# Reading mutations in a minibinder for a flax S-protein homolog

The target is an S-protein homolog from Linum (flax), possibly a single domain of it. Its site lies mainly on strands, where hydrophobic L89, W91 and L104 accompany basic R59, R93 and R100. Every structure and binding effect here is computed, not measured.

Target sequence: MTRMQLQERIHKAILTAAFVLQLHAAVMEDRVVTAGYYDATVIVSNKLSSEMAVIVHCRSKQHDLGARAVGAGASYSFTFGKNLFGGTLFWCRAAFQDRRLAFLAFKQDDEGNVYVIDFEVSDDGVDRVNGEERVHITGWNRK

Starting 70-residue binder: MIIGIFTYKNLIITLSRNPDDPDTKIVRIDNKETGTTEILELTLEEFLKKLVEIDNDKLQDAMIDAWIDN

A model of the two together, with the target as the first chain:
């Protein structure tokens, strides 16, 4: 075994160990998601004026996170690793009663330091919130 | 460059690449009931807003998957 072959095996072992440690941390904290340097967290909060739950279903190409009820005043969040080559995409659907909407929750065209994305679902649809800034994303559609 | 062809009720929905603008795709909607055609240049965000009109989540997901794969 040459010196270069040994260095390659050491590099592969380090990368494998780092991946396993990152995966192990996520599994050990499955009730509390830990955001890392390359991770992003999406938060979807129920800000309806009524006491009604909203059904939120988020997914990417690779990961269907399933539908869940977000109770009045509650929030739902999920954390994912950004793709090193770009292209990470999450979209969400929200519904209550006969109202539905869909929105783009994350698109990795922005390679900056954004790692928490905060959405609020209200009577007017969904807004993205960043501190005191608020951007309206879309309104409700009726079935 | 057709990405996919989808049917929903009386609609035929054709999704194509837009060679002039990589941030949009061409969405053609043929309505067989009325005989009309609508041609839209949409971003993904605009496409999601339009897709919500289709009351079929699996069909929506198939179209989104075709979009992001192409």
């Amino acid at each position: 075994m040459t010196r270069m072959q040994l260095q390659e095996r050491i590099h592969k072992a380090i990368l494998t160990a780092a991946f396993v440690l990152q995966l192990h941390a996520a599994v050990m904290e499955d009730r509390v998601v830990t955001a890392g340097y390359y991770d992003a967290t999406v938060i979807v909060s129920n800000k309806l004026s009524s006491e009604m739950a909203v059904i939120v279903h988020c997914r990417s190409k690779q990961h269907d996170l399933g539908a869940r009820a977000v109770g009045a005043g509650a929030s739902y969040s999920f954390t994912f690793g950004k793709n090193l080559f770009g292209g990470t995409l999450f979209w969400c659907r929200a519904a209550f009663q006969d109202r539905r909407l869909a929105f783009l929750a994350f698109k990795q065209d922005d390679e900056g330091n954004v790692y928490v994305i905060d959405f609020e679902v209200s009577d007017d649809g969904v807004d993205r919130v960043n501190g005191e800034e608020r951007v309206h994303i879309t309104g409700w559609n009726r079935k | 460059m057709i990405i996919g062809i989808f049917t929903y009720k009386n609609l035929i929905i054709t999704l194509s690449r837009n060679p002039d603008d990589p941030d949009t795709k061409i969405v053609r909607i043929d309505n067989k009931e009325t005989g009309t055609t609508e041609i839209l240049e949409l971003t993904l965000e605009e496409f999601l807003k339009k897709l919500v009109e289709i009351d079929n989540d699996k069909l929506q997901d198939a179209m989104i998957d075709a979009w992001i794969d192409n």

The binder meets the site with two helices and their connecting loop. Each mutant is compared with the working design, the best so far. All mutations are in the binder.

## L44I, E53Q and D55E

Problem: True or false: L44I, E53Q and D55E together would favor binding.

Solution: False; they are predicted to disfavor it. In helix 1, I44 loses the leucine's packing on target L89, while Q53 only grazes target N141, as glutamate did. In the loop, E55 loses salt bridges to target R100 and K143. Either loss could matter.

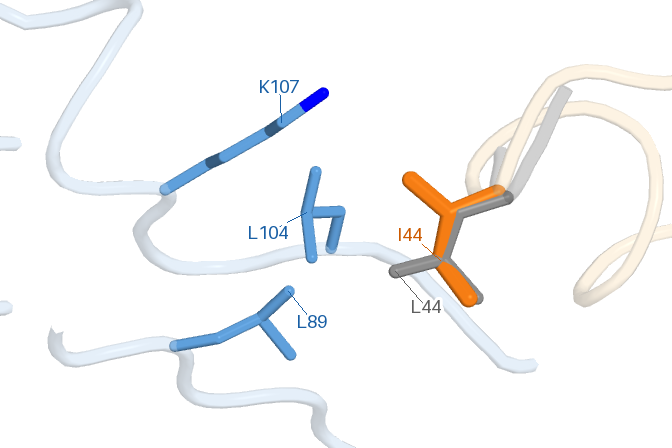
L44I near target L89, L104 and K107, with the old side chain gray, the new orange and target residues blue. The close-ups each come from a single predicted structure, whose polar contacts are dashed; the text follows the consensus of the predictions, so the two can differ.

## L44K

Problem: Does L44K improve binding, or is it a liability?

Solution: It's a large predicted liability. Leucine packs against target L89, whereas the lysine mutant cannot be placed reliably. A charge probably suits this hydrophobic contact poorly.

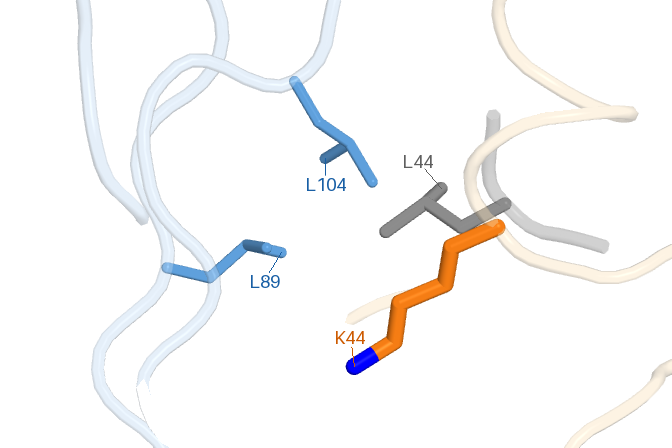
L44K beside target L89 and L104.

## K49H

Problem: Is binding impaired by K49H?

Solution: Not at all; predicted binding is enhanced. In helix 1, lysine touches target T138 and hydrogen-bonds to the backbone of I137. Histidine gives up that bond but packs on both residues, suggesting that a compact ring fits here. The working design takes K49H.

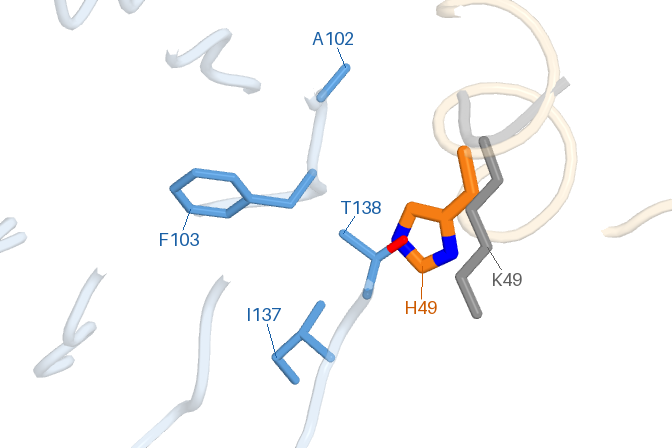
K49H beside target I137 and T138.

## E41R and H49K

Problem: I'm worried E41R with H49K might wreck binding. Should I be?

Solution: Yes, binding is predicted to worsen. Binder position 41, in strand 4, has no lasting target contact either way. K49 trades packing on target I137 for the old hydrogen bond, undoing the previous gain, and is the likelier cause.

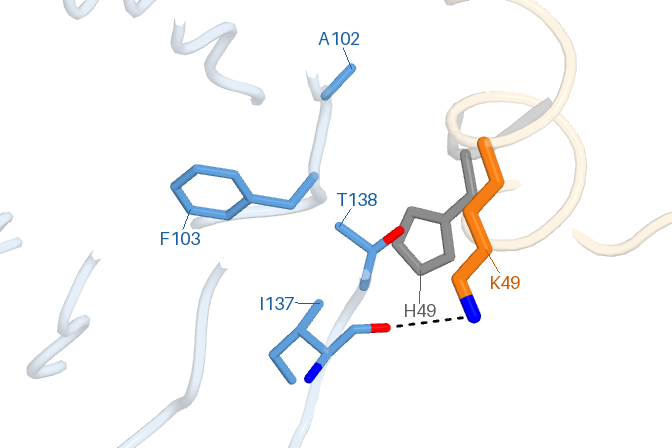
H49K beside target I137 and T138.

## E45D, L48F and D55P

Problem: True or false: E45D, L48F and D55P would favor binding.

Solution: False; the prediction strongly disfavors them. In helix 1, the shorter D45 hardly reaches target L104, while F48 adds A102 and F103 to the leucine's contacts with target W91 and L104. P55 loses the salt bridge to target K143. No single mutation can be blamed.

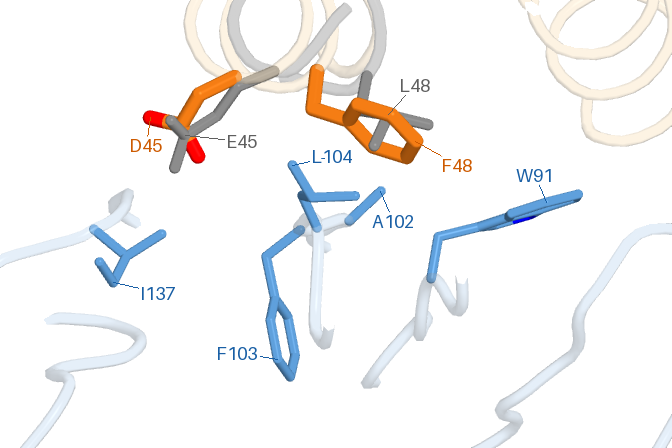
L48F and E45D near target W91, F103 and L104.

## L51I and I64V

Problem: Do L51I and I64V improve binding, or are they a liability?

Solution: They improve predicted binding. I51, in helix 1, newly brushes target W91, and the smaller V64, in helix 2, still packs on it. Binder L48 gains target A102 and F103, perhaps because the helices settle differently. Both mutations are kept.

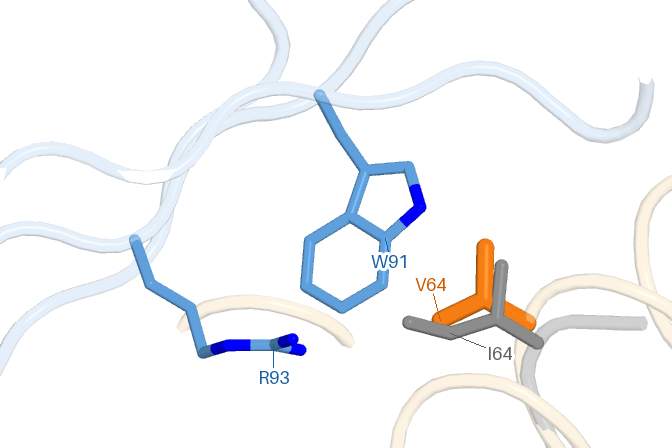
I64V beside target W91 and R93.

## L48F, H49K and V52S

Problem: Is binding impaired by L48F, H49K and V52S?

Solution: Yes, severely, in the prediction. F48 touches the same residues as leucine, but K49 loses target I137. S52, in helix 1, replaces valine's packing on target N141 with a hydrogen bond, which may poorly repay the lost hydrophobic surface.

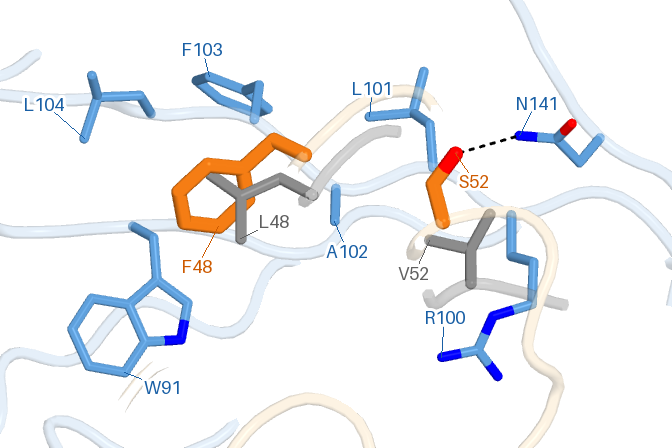
L48F and V52S near target W91, L101, A102 and N141.

## L48K and D65R

Problem: Should I worry that L48K with D65R might wreck binding?

Solution: Yes, binding is predicted to worsen greatly, and no dependable pose emerges. Lysine would bring charge into the hydrophobic patch around target W91 and F103. In helix 2, arginine replaces an aspartate that skims target R59 and K61, inviting repulsion.

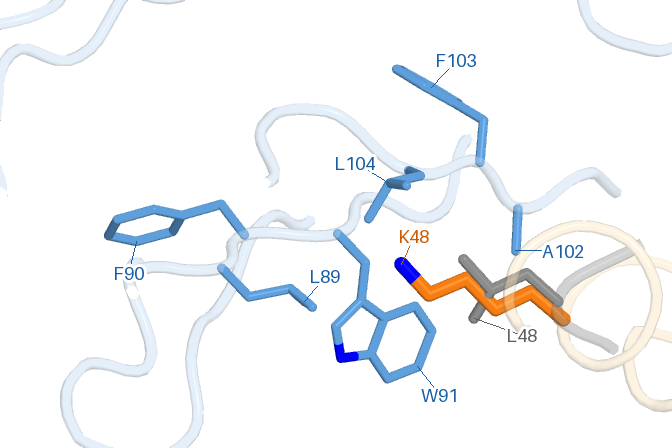
L48K, overlaid on the earlier design's pose, near target W91, F103 and L104.

## F6Y, I12T and E41V

Problem: True or false: F6Y, I12T and E41V would favor binding.

Solution: True, as predicted. These positions lie in binder strands 1, 2 and 4, and none holds a target contact before or after. The contacts do not explain the gain. All three enter the working design.

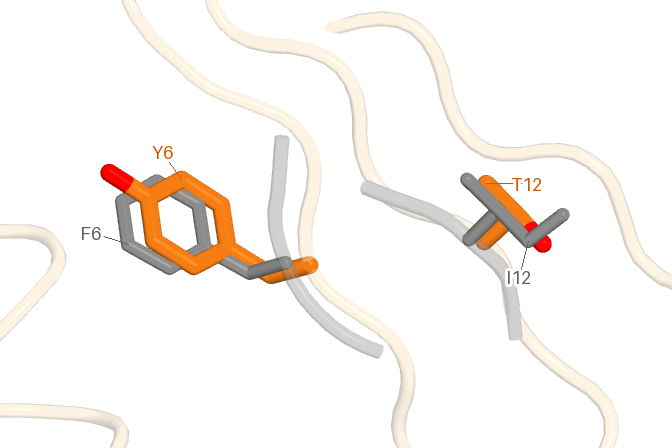
F6Y and I12T, with no target residue near enough to draw.

## D61L

Problem: Does D61L improve binding, or is it a liability?

Solution: It's a major predicted liability. This helix 2 aspartate forms salt bridges with target R59 and R93. Leucine packs on R59 and W91 but cannot pair with charges, so the acid appears valuable despite sitting near target D64.

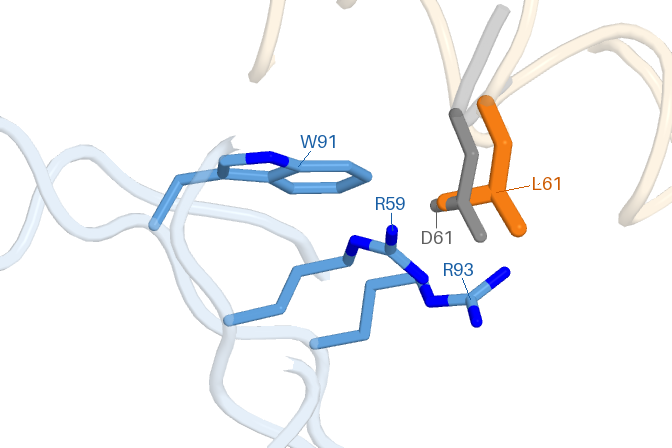
D61L among target R59, W91 and R93.

## D55Y and D69N

Problem: Is binding impaired by D55Y and D69N?

Solution: Yes, predicted binding falls sharply, and the pose becomes uncertain. Both mutations remove a charge that pairs with a target lysine: loop D55 with K143, and helix 2's D69 with K61. Their separate costs are unknown.

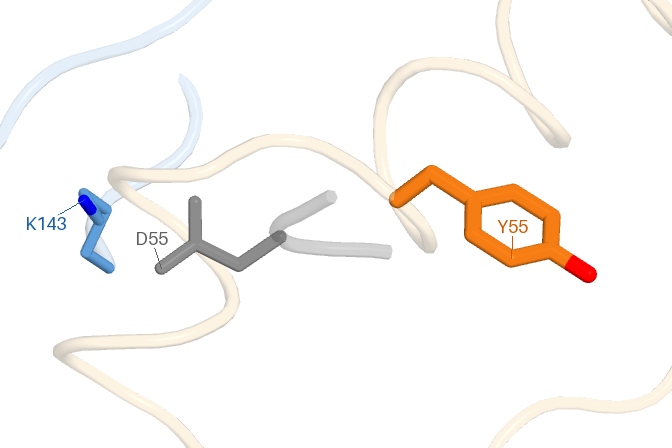
D55Y, overlaid on the earlier design's pose, near target K143.

## V64I

Problem: I'm worried V64I might wreck binding. Should I be?

Solution: Yes, binding is predicted to worsen. Both side chains pack on target W91, but with isoleucine, binder L48 loses target F103. The extra carbon may shift the helices. This isolated reversal suggests that valine contributed to the earlier gain.

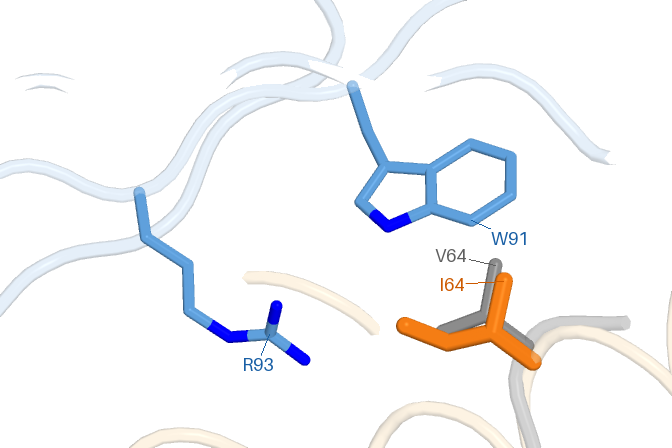
V64I beside target W91 and R93.

## L48Y

Problem: True or false: L48Y would favor binding.

Solution: False; it is predicted to disfavor binding strongly. Tyrosine keeps the leucine's contacts and adds hydrogen bonds to target R93 and the C92 backbone, while binder D65 loses its salt bridge to target R59. The bulky ring may disturb the wider fit: more contacts need not mean a better design.

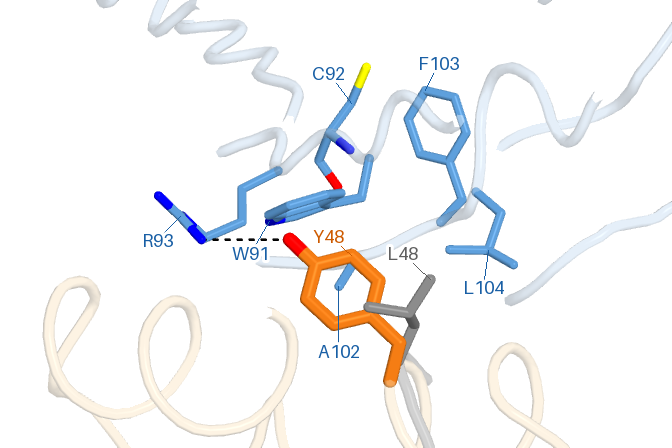
L48Y among target W91, C92, R93 and F103.

## D57W

Problem: Does D57W improve binding, or is it a liability?

Solution: It's a serious predicted liability. In helix 2, tryptophan packs on target H57 and R93 but gives up the aspartate's salt bridge to R93. Charge pairing seems worth more here than bulk.

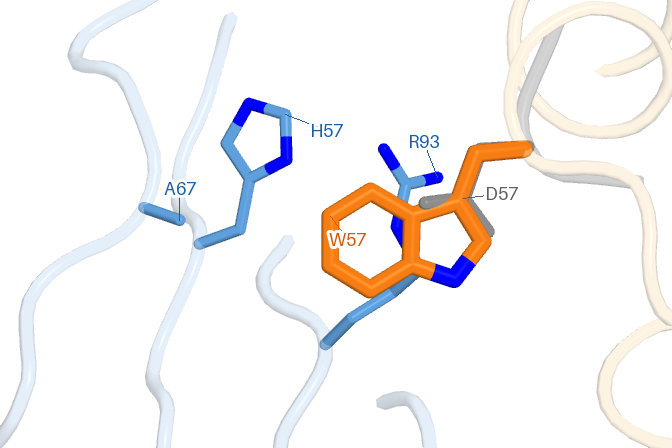
D57W near target H57 and R93.

## L48D, D55Q and V64F

Problem: Is binding impaired by L48D, D55Q and V64F?

Solution: Yes, heavily, in the prediction, with no trustworthy pose. D48 would put charge in the hydrophobic patch, Q55 lacks the charge that pairs with target K143, and F64 could crowd target W91. Any of these might contribute.

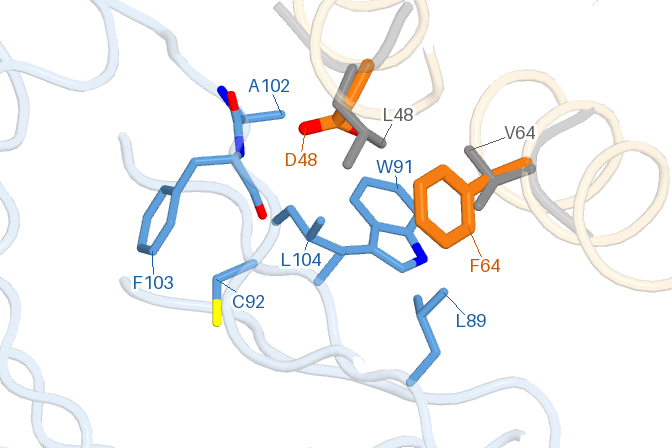
L48D and V64F, overlaid on the earlier design's pose, near target W91, F103 and L104.

## L48A, V64I and D65Q

Problem: Should I worry that L48A, V64I and D65Q might wreck binding?

Solution: Yes, predicted binding is far worse, and the placement is unreliable. Beyond the already unfavorable I64, alanine probably underfills the patch that leucine covers, and Q65 cannot keep the salt bridge to target R59.

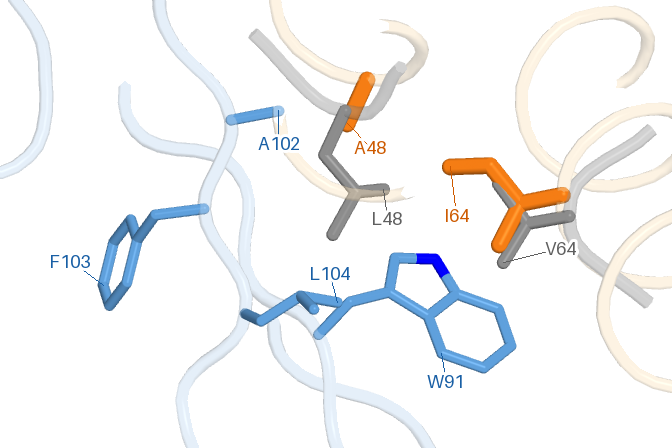
L48A and V64I near target W91, F103 and L104.

## H49E, V64I and I68V

Problem: True or false: H49E, V64I and I68V would favor binding.

Solution: False; they are strongly disfavored in the prediction. E49 loses target I137, while I64 still touches target W91. V68, in helix 2, keeps target L89 and adds W91. Binder D57 also loses its salt bridge to target R93, suggesting a broader shift.

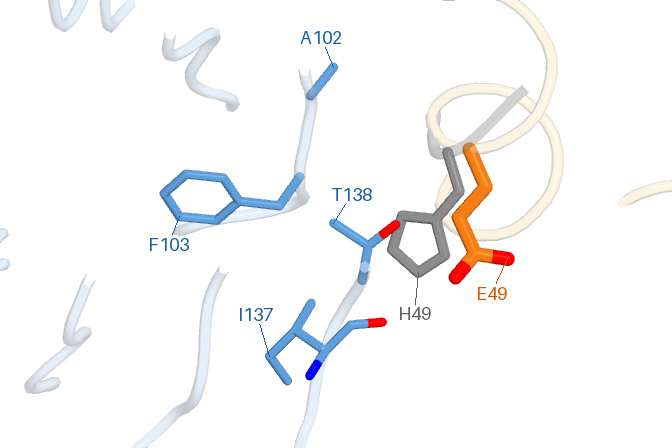
H49E beside target I137 and T138.

## H49K and V64I

Problem: Do H49K and V64I improve binding, or are they a liability?

Solution: They're a large predicted liability. I64 stays on target W91, and K49 again swaps packing on target I137 for a backbone hydrogen bond. V64I alone costs less, which supports histidine at binder position 49.

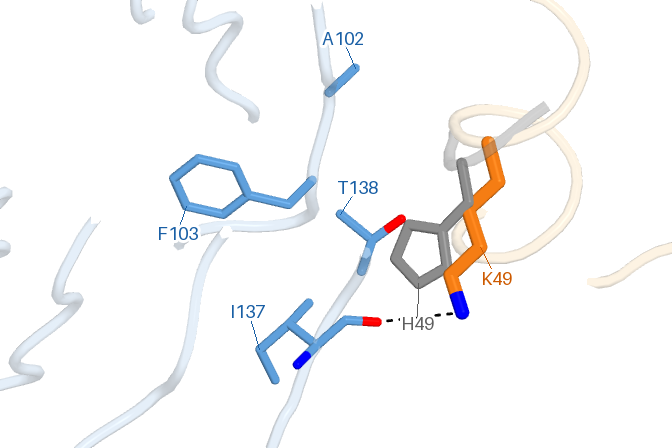
H49K beside target I137 and T138.

## L48M, H49N and V64I

Problem: Is binding impaired by L48M, H49N and V64I?

Solution: Yes, it is predicted to be greatly impaired. M48 keeps the leucine's contacts and adds target A102, and I64 remains on target W91. N49 leaves target I137 and T138 to hydrogen-bond with the A102 backbone, plausibly another poor exchange for histidine's packing.

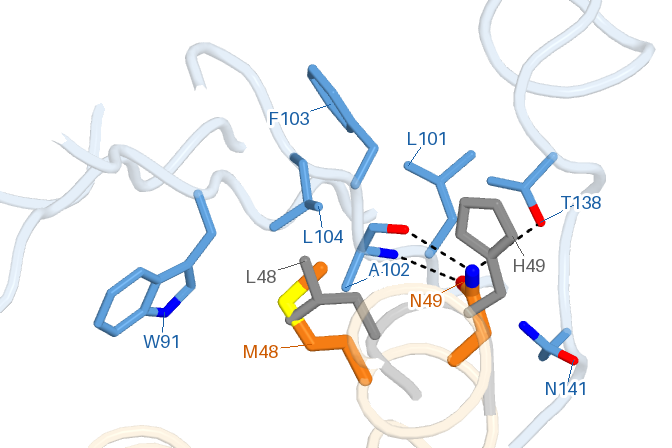
L48M and H49N near target W91, A102 and T138.

## What this target wants

The best design carries F6Y, I12T, E41V, K49H, L51I and I64V. It is predicted to bind far better than the start, with a confidently modelled interface.

Final sequence: MIIGIYTYKNLTITLSRNPDDPDTKIVRIDNKETGTTEILVLTLEEFLHKIVEIDNDKLQDAMVDAWIDN

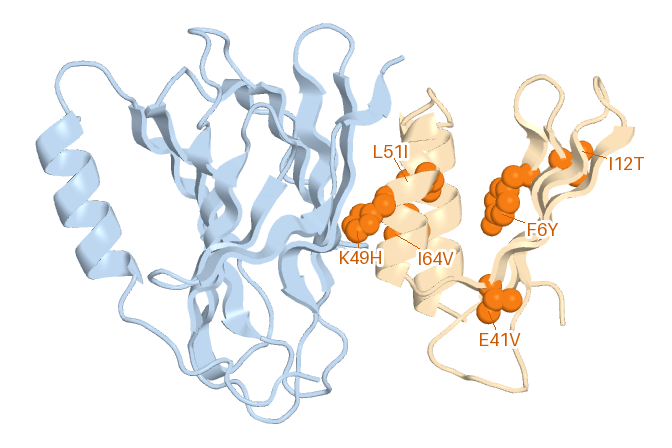
The final complex, with the target pale blue, the binder pale orange and side chains that differ from the start as orange spheres.

The predictions favor modestly sized hydrophobic side chains at the center. Binder L44 and I68 meet target L89, L48 covers target W91, F103 and L104, and V64 rests on target W91. Binder V52 packs along target R100 to A102 and N141, while H49 lies against target I137 and T138.

Around this center, they favor aspartates facing basic target residues: binder D55 with K143, D57 with R93, D61 with R59 and R93, D65 with R59, and D69 with K61. The evidence is clearest for D57 and D61, each mutated alone.

The predictions argue against charge in the hydrophobic center, extra bulk at binder positions 48 and 64, and trading salt bridges or histidine's packing for other contacts.